The target is a putative transcriptional regulator from an unclassified Hoeflea, and the sequence used here may be a single domain of it. The binding site is mostly helical, combining a hydrophobic surface with charged and polar side chains.

Target sequence: MMKMNSAVKVFSVLAHEGRVQLLQTLVQAGDKGSSVSALADAIGQNLKTVSAQLLLMADAELVIARREGKQMIYCAQYETLGALFSFIMHDCCGGNEDLRRTVQRVCKC

Starting minibinder, 91 residues: SSLIEEVLEYDDREFREFIERTEDEGLRERFREKVEEYLEDLREELEEMSEEEIREEFERAKRLFRRARENPEAGRLFIMSLFLMAILFNN

Folding the sequences together gives this model.
Amino acid sequence: MMKMNSAVKVFSVLAHEGRVQLLQTLVQAGDKGSSVSALADAIGQNLKTVSAQLLLMADAELVIARREGKQMIYCAQYETLGALFSFIMHDCCGGNEDLRRTVQRVCKC
Amino acid sequence: SSLIEEVLEYDDREFREFIERTEDEGLRERFREKVEEYLEDLREELEEMSEEEIREEFERAKRLFRRARENPEAGRLFIMSLFLMAILFNN
């Protein structure tokens, strides 16, 4: 179960548009993930900037890298996103029914 | 109707009070866009509700945001997480 300090760390990393864009791109890529060069192209940023941001996101467990052939491929870590959502639904706001209606409306679920 | 507008104006003001504290300008604008999308969807829902159902929705929203203000740090985390999830998974 995610603790408050872990949630704050994840939020501090995601309180930046460029890193949100990287994570969004990786979520859209699914299990296949994406190379650093493909990510840099997708968001219009240079390789050094993107690589540094991916390392920061990996330290917060938002992404993970794997080797596929000669390339390093990054993927979103869905366990971390799920844990954050669960923390918000249960620990921060008490599992309130009023909350669930708003969540359903925003997330279209 | 006037009741629908009242609900929309309430939600707009309440969400805005949380998202405008976002320091990153680009992220703040993305949150504003998601709030606007939320309000457009909510309007469509309210237009299909009876007046009694709209009043129930208004009371639900008041309870939600009152609770968020009682614990502002947790309320902010909830609001930001909600729209971050919308950004990541909806569009």

Every structure and binding outcome described here is a computer prediction, and none has been measured in the laboratory.

At the start, binder helix 4 lies along hydrophobic target residues such as Phe11, Phe85, Ile88 and Val106. Helices 2 and 3 meet the stretch from target Asp98 to Lys108, while binder Asp24 and Leu27 sit by target Ala15 to Glu17. Each candidate carries one or more replacements in the binder and is compared with the working design, the best one so far.

The first candidate combines p.Phe78Tyr, p.Leu88Phe and p.Asn90Ser, and is predicted to be a weaker binder than the starting design. Binder Phe78 nestles among target Ile88, Cys92, Cys93, Leu99 and Val103, whereas tyrosine keeps only Ile88, perhaps because its hydroxyl suits this nonpolar pocket poorly. Phe88 adds target Leu81, but Ser90 gives up a hydrogen bond to the backbone of target Val106. Either loss could matter, and none of the three is kept.

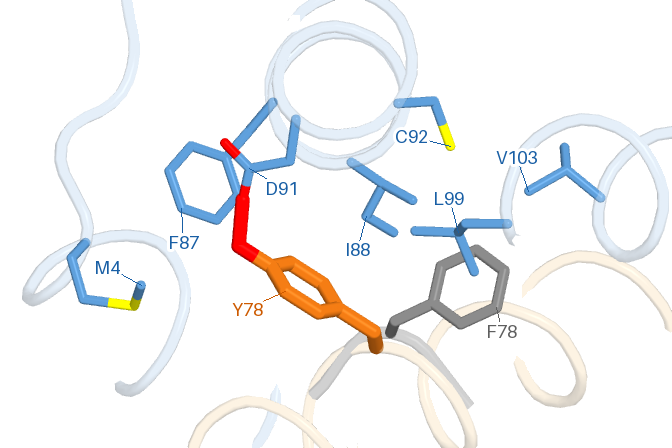
The p.Phe78Tyr replacement, with the old side chain in gray, the new one in orange, and target residues including Ile88, Cys92, Leu99 and Val103 in blue. Here and below, any dashes link polar atoms that lie close in one sampled model; the text goes by what most predictions agree on, which may be fewer bonds.

Benchmarked against the working design, p.Ser81Arg in helix 4 ranks about equally for predicted binding. Arginine retains serine's contact with target Phe11 but loses Ile88. Elsewhere, binder Arg30 gains a hydrogen bond to target Gln24 while several nonpolar contacts disappear. Gains and losses may cancel, and serine stays.

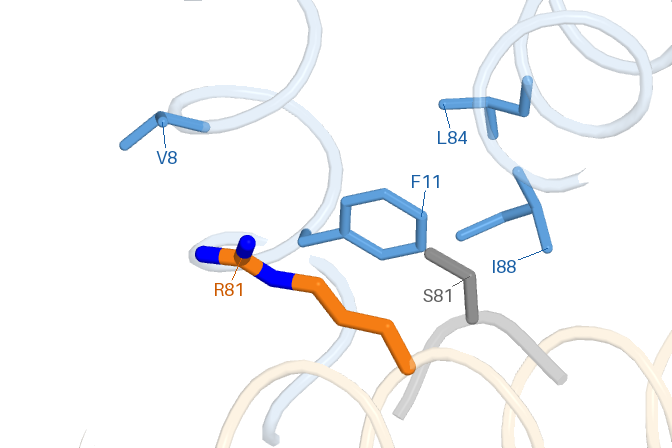
The p.Ser81Arg replacement beside target Phe11, Leu84 and Ile88.

The p.Asp24Glu variant, altered in a loop, loses predicted affinity. Aspartate rests against target His16. Glutamate, one carbon longer, trades that contact for a hydrogen bond to the backbone of target Glu17, while remaining near that residue's negative charge. The shorter side chain seems to fit better and is retained.

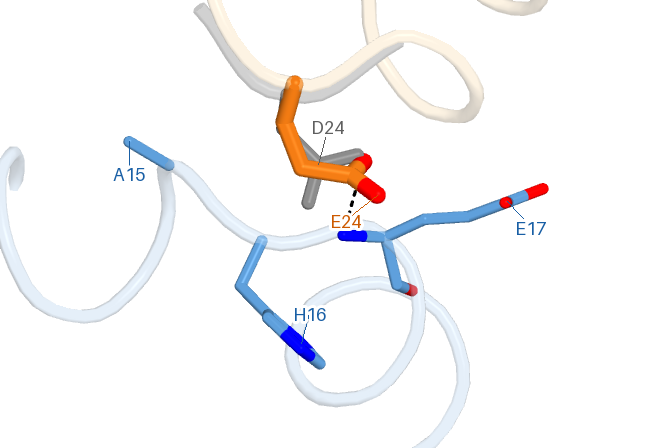
The p.Asp24Glu replacement beside target Ala15, His16 and Glu17.

With p.Leu64Met in helix 3, modelled engagement with the target likely intensifies. Methionine keeps leucine's contacts with target Leu99 and Thr102 and also reaches Asp98, while binder Arg67 settles against target Asn96 and Leu99. A longer, unbranched chain may follow this surface more closely. This candidate becomes the working design.

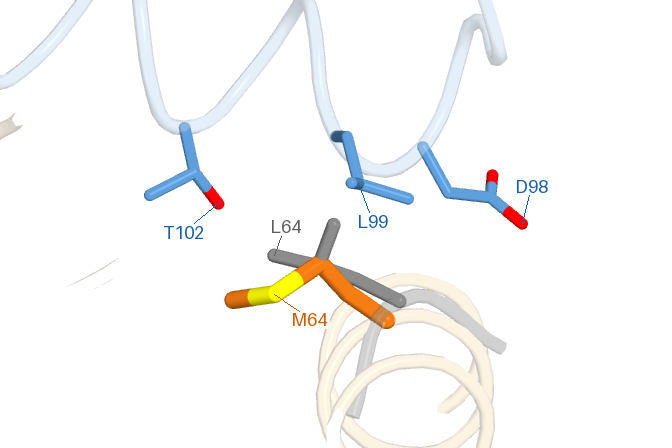
The p.Leu64Met replacement against target Asp98, Leu99 and Thr102.

In the candidate pairing p.Phe15His with p.Phe89Val, predicted recognition of the target is far poorer. Binder position 15, in helix 1, only grazes target Thr102 with either residue. At the end of helix 4, Phe89 covers target Val27 and Leu81, whereas the small valine merely brushes Cys107. Losing that ring is the more visible cause, although a polar histidine could also disturb the binder's own fold. Both are discarded.

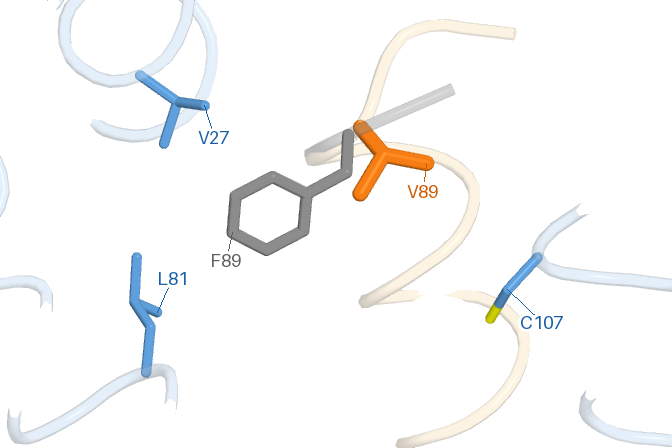
The p.Phe89Val replacement with target Val27, Leu81 and Cys107.

The variant carrying p.Ala68Leu and p.Leu84Ile, set against the working design, is predicted to be a stronger binder. In helix 3, Ala68 has no lasting target contact, and leucine just reaches target Leu99. In helix 4, isoleucine preserves the contact with target Phe11 and adds Leu14. Both extend nonpolar coverage, which may explain the gain, but their shares cannot be separated. Both are carried forward.

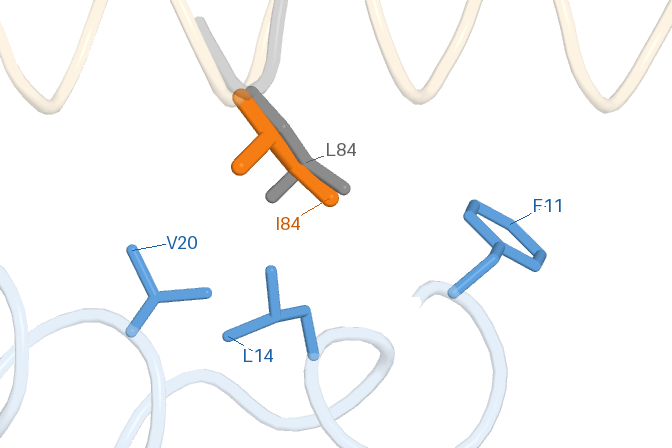
The p.Leu84Ile replacement near target Phe11, Leu14 and Val20.

Three helix 4 replacements, p.Ala74Met, p.Ser81Thr and p.Leu82Ile, together rank higher for predicted binding. Where alanine made no stable contact, Met74 reaches target Met4, Phe87 and Cys92. Serine touched only target Ile88 in the working design, and Thr81, with its extra methyl group, adds Phe11 and Leu84. Ile82 keeps target Val106 but gives up Val103. The set plausibly buries more hydrophobic surface overall, and all three enter the working design.

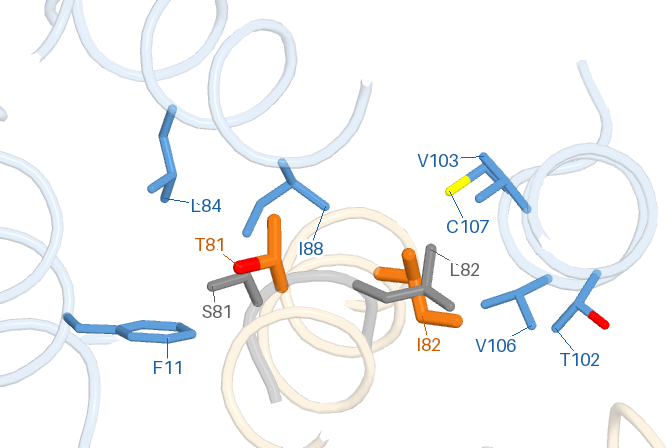
The p.Leu82Ile and p.Ser81Thr replacements among target Phe11, Leu84, Ile88, Val103 and Val106.

The p.Leu77Ala variant, also in helix 4, is expected to lose affinity. Both side chains touch target Phe11, and the one contact lost is a distant hydrogen bond from binder Asp24 to the backbone of target Glu17. The contacts explain little, though alanine presumably covers less of the aromatic ring. Leucine stays.

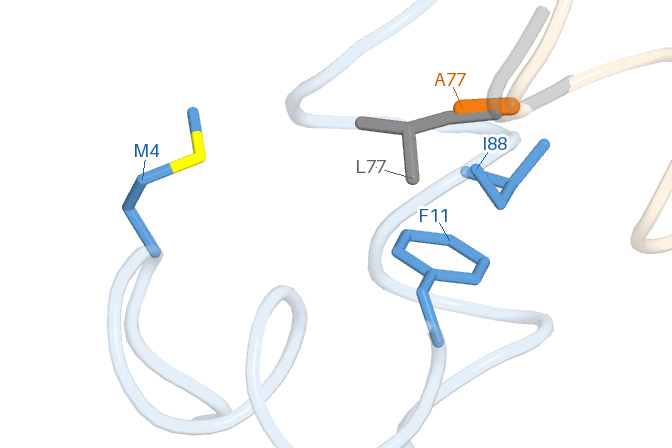
The p.Leu77Ala replacement near target Met4, Phe11 and Ile88.

With p.Gly26Ala and p.Met85Phe, predicted engagement likely remains steady. Ala26, in helix 2, meets target Glu17 more fully than glycine does, and binder Arg30 forms a salt bridge to that glutamate. In helix 4, phenylalanine adds target Leu84 to methionine's partners, Leu81 and Phe85. However, binder Leu88 and Phe89 both lose target Leu81, so the ring may simply redistribute the packing. Neither replacement is adopted.

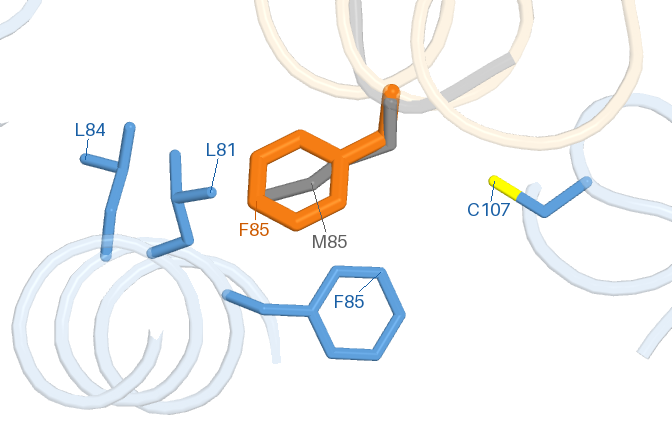
The p.Met85Phe replacement against target Leu81, Leu84 and Phe85.

Under p.Arg67Lys, p.Leu77Val and p.Ile82Leu, modelled recognition is poorer. Binder Arg67 donates a hydrogen bond to the backbone of target Cys93 and leans on Asn96, whereas lysine only skims them. Val77 still touches target Phe11, and Leu82 regains Val103, but binder Met85 and Ala86 lose contacts. The missing hydrogen bond and a smaller residue at 77 are both plausible causes. The working design stands.

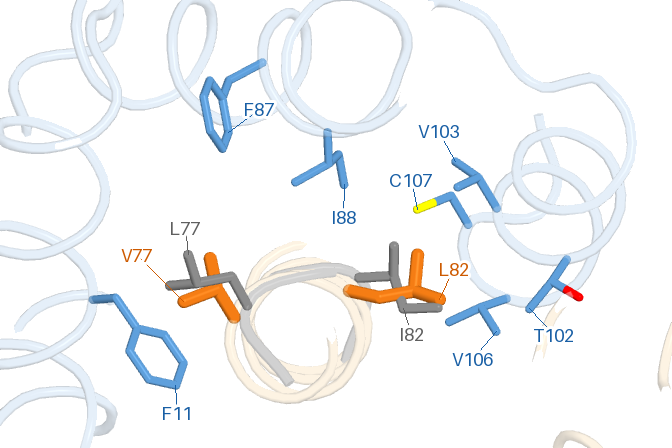
The p.Ile82Leu and p.Leu77Val replacements near target Phe11, Val103 and Val106.

The variant with p.Asp24Asn and p.Leu42Ile is predicted to be a roughly equivalent binder. Asparagine preserves the His16 contact and the Glu17 backbone hydrogen bond that aspartate now makes with the target, and it removes the like-charge pairing. Ile42, in helix 2, lies against target Arg105 as leucine does, although binder Glu45 loses a salt bridge to target Arg101. Considered alongside the glutamate result, this suggests that length matters more than charge at position 24. Neither is kept.

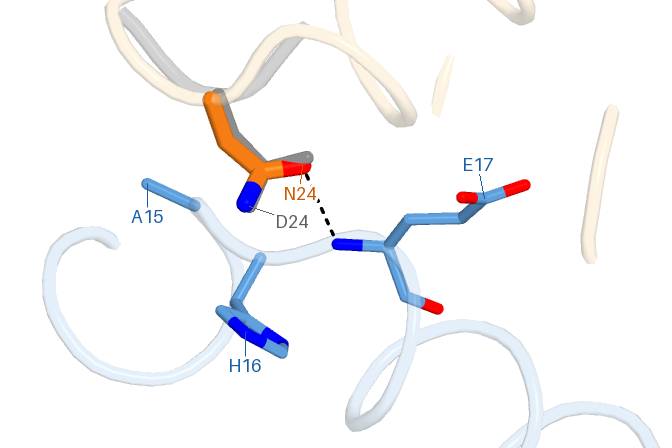
The p.Asp24Asn replacement beside target Ala15, His16 and Glu17.

The helix 4 pair p.Phe83Leu and p.Ile84Leu ranks about level with the working design for computed binding. Leu83 has a looser hold on target Val106 than phenylalanine, and binder Asn90 loses its hydrogen bond there. Leu84 touches target Phe11 and Val20 as well as Leu14, isoleucine's only partner in the working design. These shifts may offset each other, and the pair is set aside.

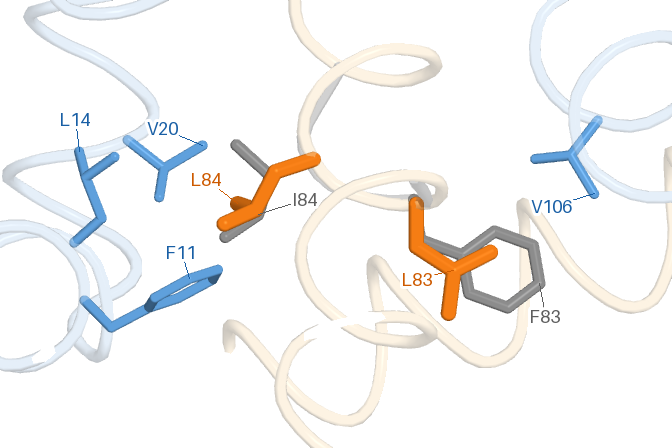
The p.Ile84Leu and p.Phe83Leu replacements near target Phe11, Leu14, Val20 and Val106.

A candidate with p.Gly26Ala, p.Arg76Thr and p.Ile79Val keeps about the same predicted affinity. Ala26 again meets target Glu17, and the salt bridge from binder Arg30 reappears, but binder Arg67 loses its backbone hydrogen bond. In helix 4, threonine gives up Arg76's faint touch on target Phe11, and neither residue at 79 holds a target contact. Both positions appear peripheral, and nothing is carried forward.

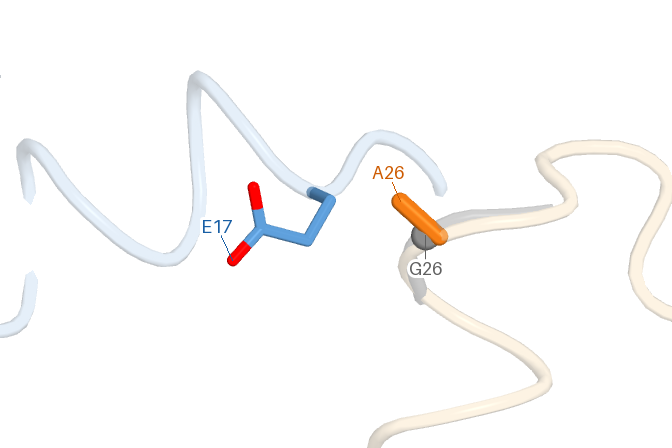
The p.Gly26Ala replacement beside target Glu17.

With p.Arg63Val in helix 3, modelled engagement likely fades. Arginine lies against target Asp98 and forms a salt bridge with it, which short, uncharged valine cannot do. Neighbouring binder Arg60 also loses its hydrogen bonds to target Asp98 and Thr102. Arg63 appears to support a wider polar network, and it stays.

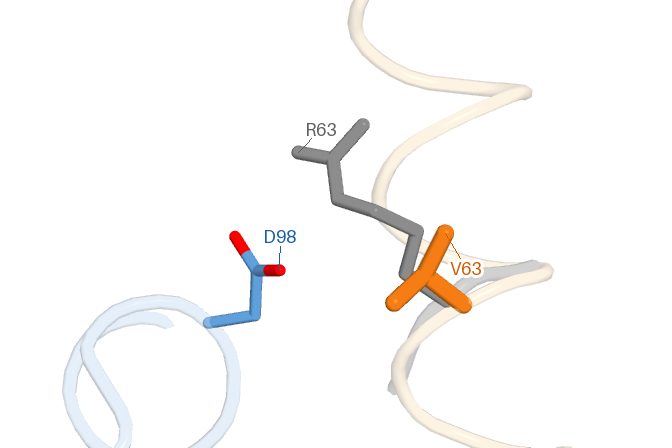
The p.Arg63Val replacement opposite target Asp98.

In the p.Arg60Ala variant, one helical turn away, predicted recognition is poorer. Arginine hydrogen-bonds to target Thr102 and the backbone of Asp98, and lines up against Arg101. Alanine hardly reaches this surface. Relief from the nearby positive charge of target Arg105 apparently does not repay those losses, so Arg60 remains.

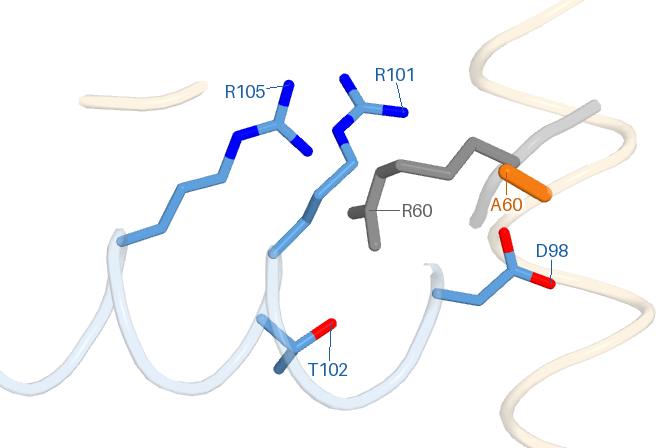
The p.Arg60Ala replacement with target Asp98, Arg101, Thr102 and Arg105.

The variant combining p.Glu57Gln and p.Met74Phe is a weaker binder in the prediction. Neutral glutamine in helix 3 forfeits glutamate's salt bridge to target Arg105, and binder Glu45 loses its own to target Arg101. The rigid Phe74 ring meets target Ile88 and Asp91 in place of methionine's Met4, Phe87 and Cys92. Either change could be responsible, and neither is adopted.

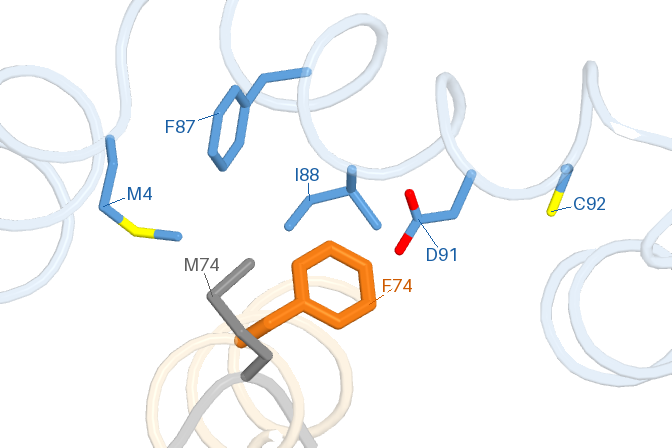
The p.Met74Phe replacement among target Met4, Phe87, Ile88, Asp91 and Cys92.

Against the working design, p.Leu27His in helix 2 ranks far lower for predicted binding. Leucine rests on target Ala15 and Glu17. Histidine keeps both, adds His16 and Val20, and hydrogen-bonds to the backbone of Leu14 and His16. Yet binder Met85 and Leu88 lose target Leu81, and Phe89 loses target Tyr78. The local contacts do not explain the drop, but the polar ring may be costly to bury or may shift helix 4. Leucine is retained.

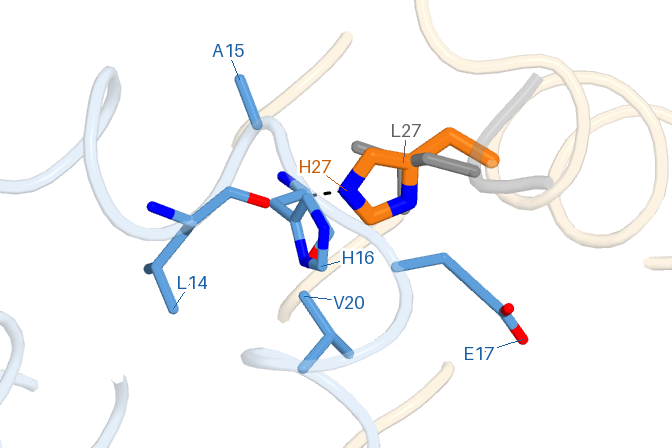
The p.Leu27His replacement among target Leu14, Ala15, His16, Glu17 and Val20.

The best design overall carries p.Leu64Met, p.Ala68Leu, p.Ala74Met, p.Ser81Thr, p.Leu82Ile and p.Leu84Ile. It is predicted to bind far better than the starting design, with a confidently modelled interface.

Final sequence: SSLIEEVLEYDDREFREFIERTEDEGLRERFREKVEEYLEDLREELEEMSEEEIREEFERAKRMFRRLRENPEMGRLFIMTIFIMAILFNN

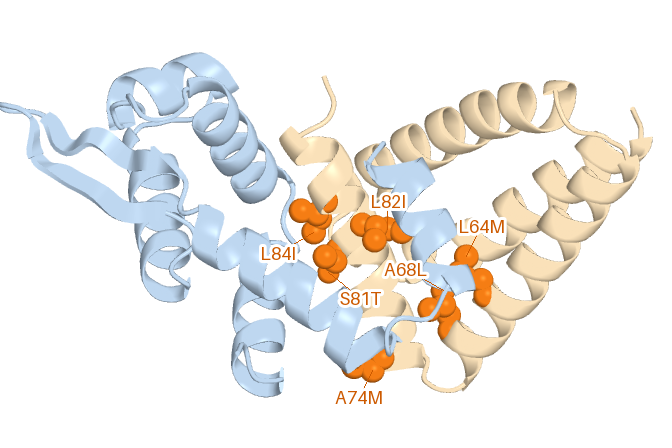
The whole final complex, with the target in pale blue, the binder in pale orange, and side chains that differ from the start as orange spheres.

For this target, the predictions favor a broad nonpolar face on binder helix 4. Met74, Leu77, Thr81 and an isoleucine or leucine at 84 cover the region around target Met4, Phe11, Leu14 and Ile88. Phe78 fills the pocket by target Leu99 and Val103, Ile82 meets Val106, and Met85, Leu88 and Phe89 surround Leu81. On helix 3, Met64 and Leu68 extend the coverage of target Leu99. Of the six retained replacements, only Met64 is tested alone.

Around this face, the predictions favor binder Arg60 and Arg63 opposite target Asp98, a short polar residue at 24, and leucine at 27. With less certainty, because they are changed only in groups, they also favor Glu57 facing target Arg105, and Arg67 and Asn90 bonding to the target backbone. They argue against shrinking positions 60, 63 or 77, lengthening 24 to glutamate, or placing histidine at 27, and more tentatively against tyrosine at 78, phenylalanine at 74 and valine at 89. An added contact seems to help only when the existing packing survives it.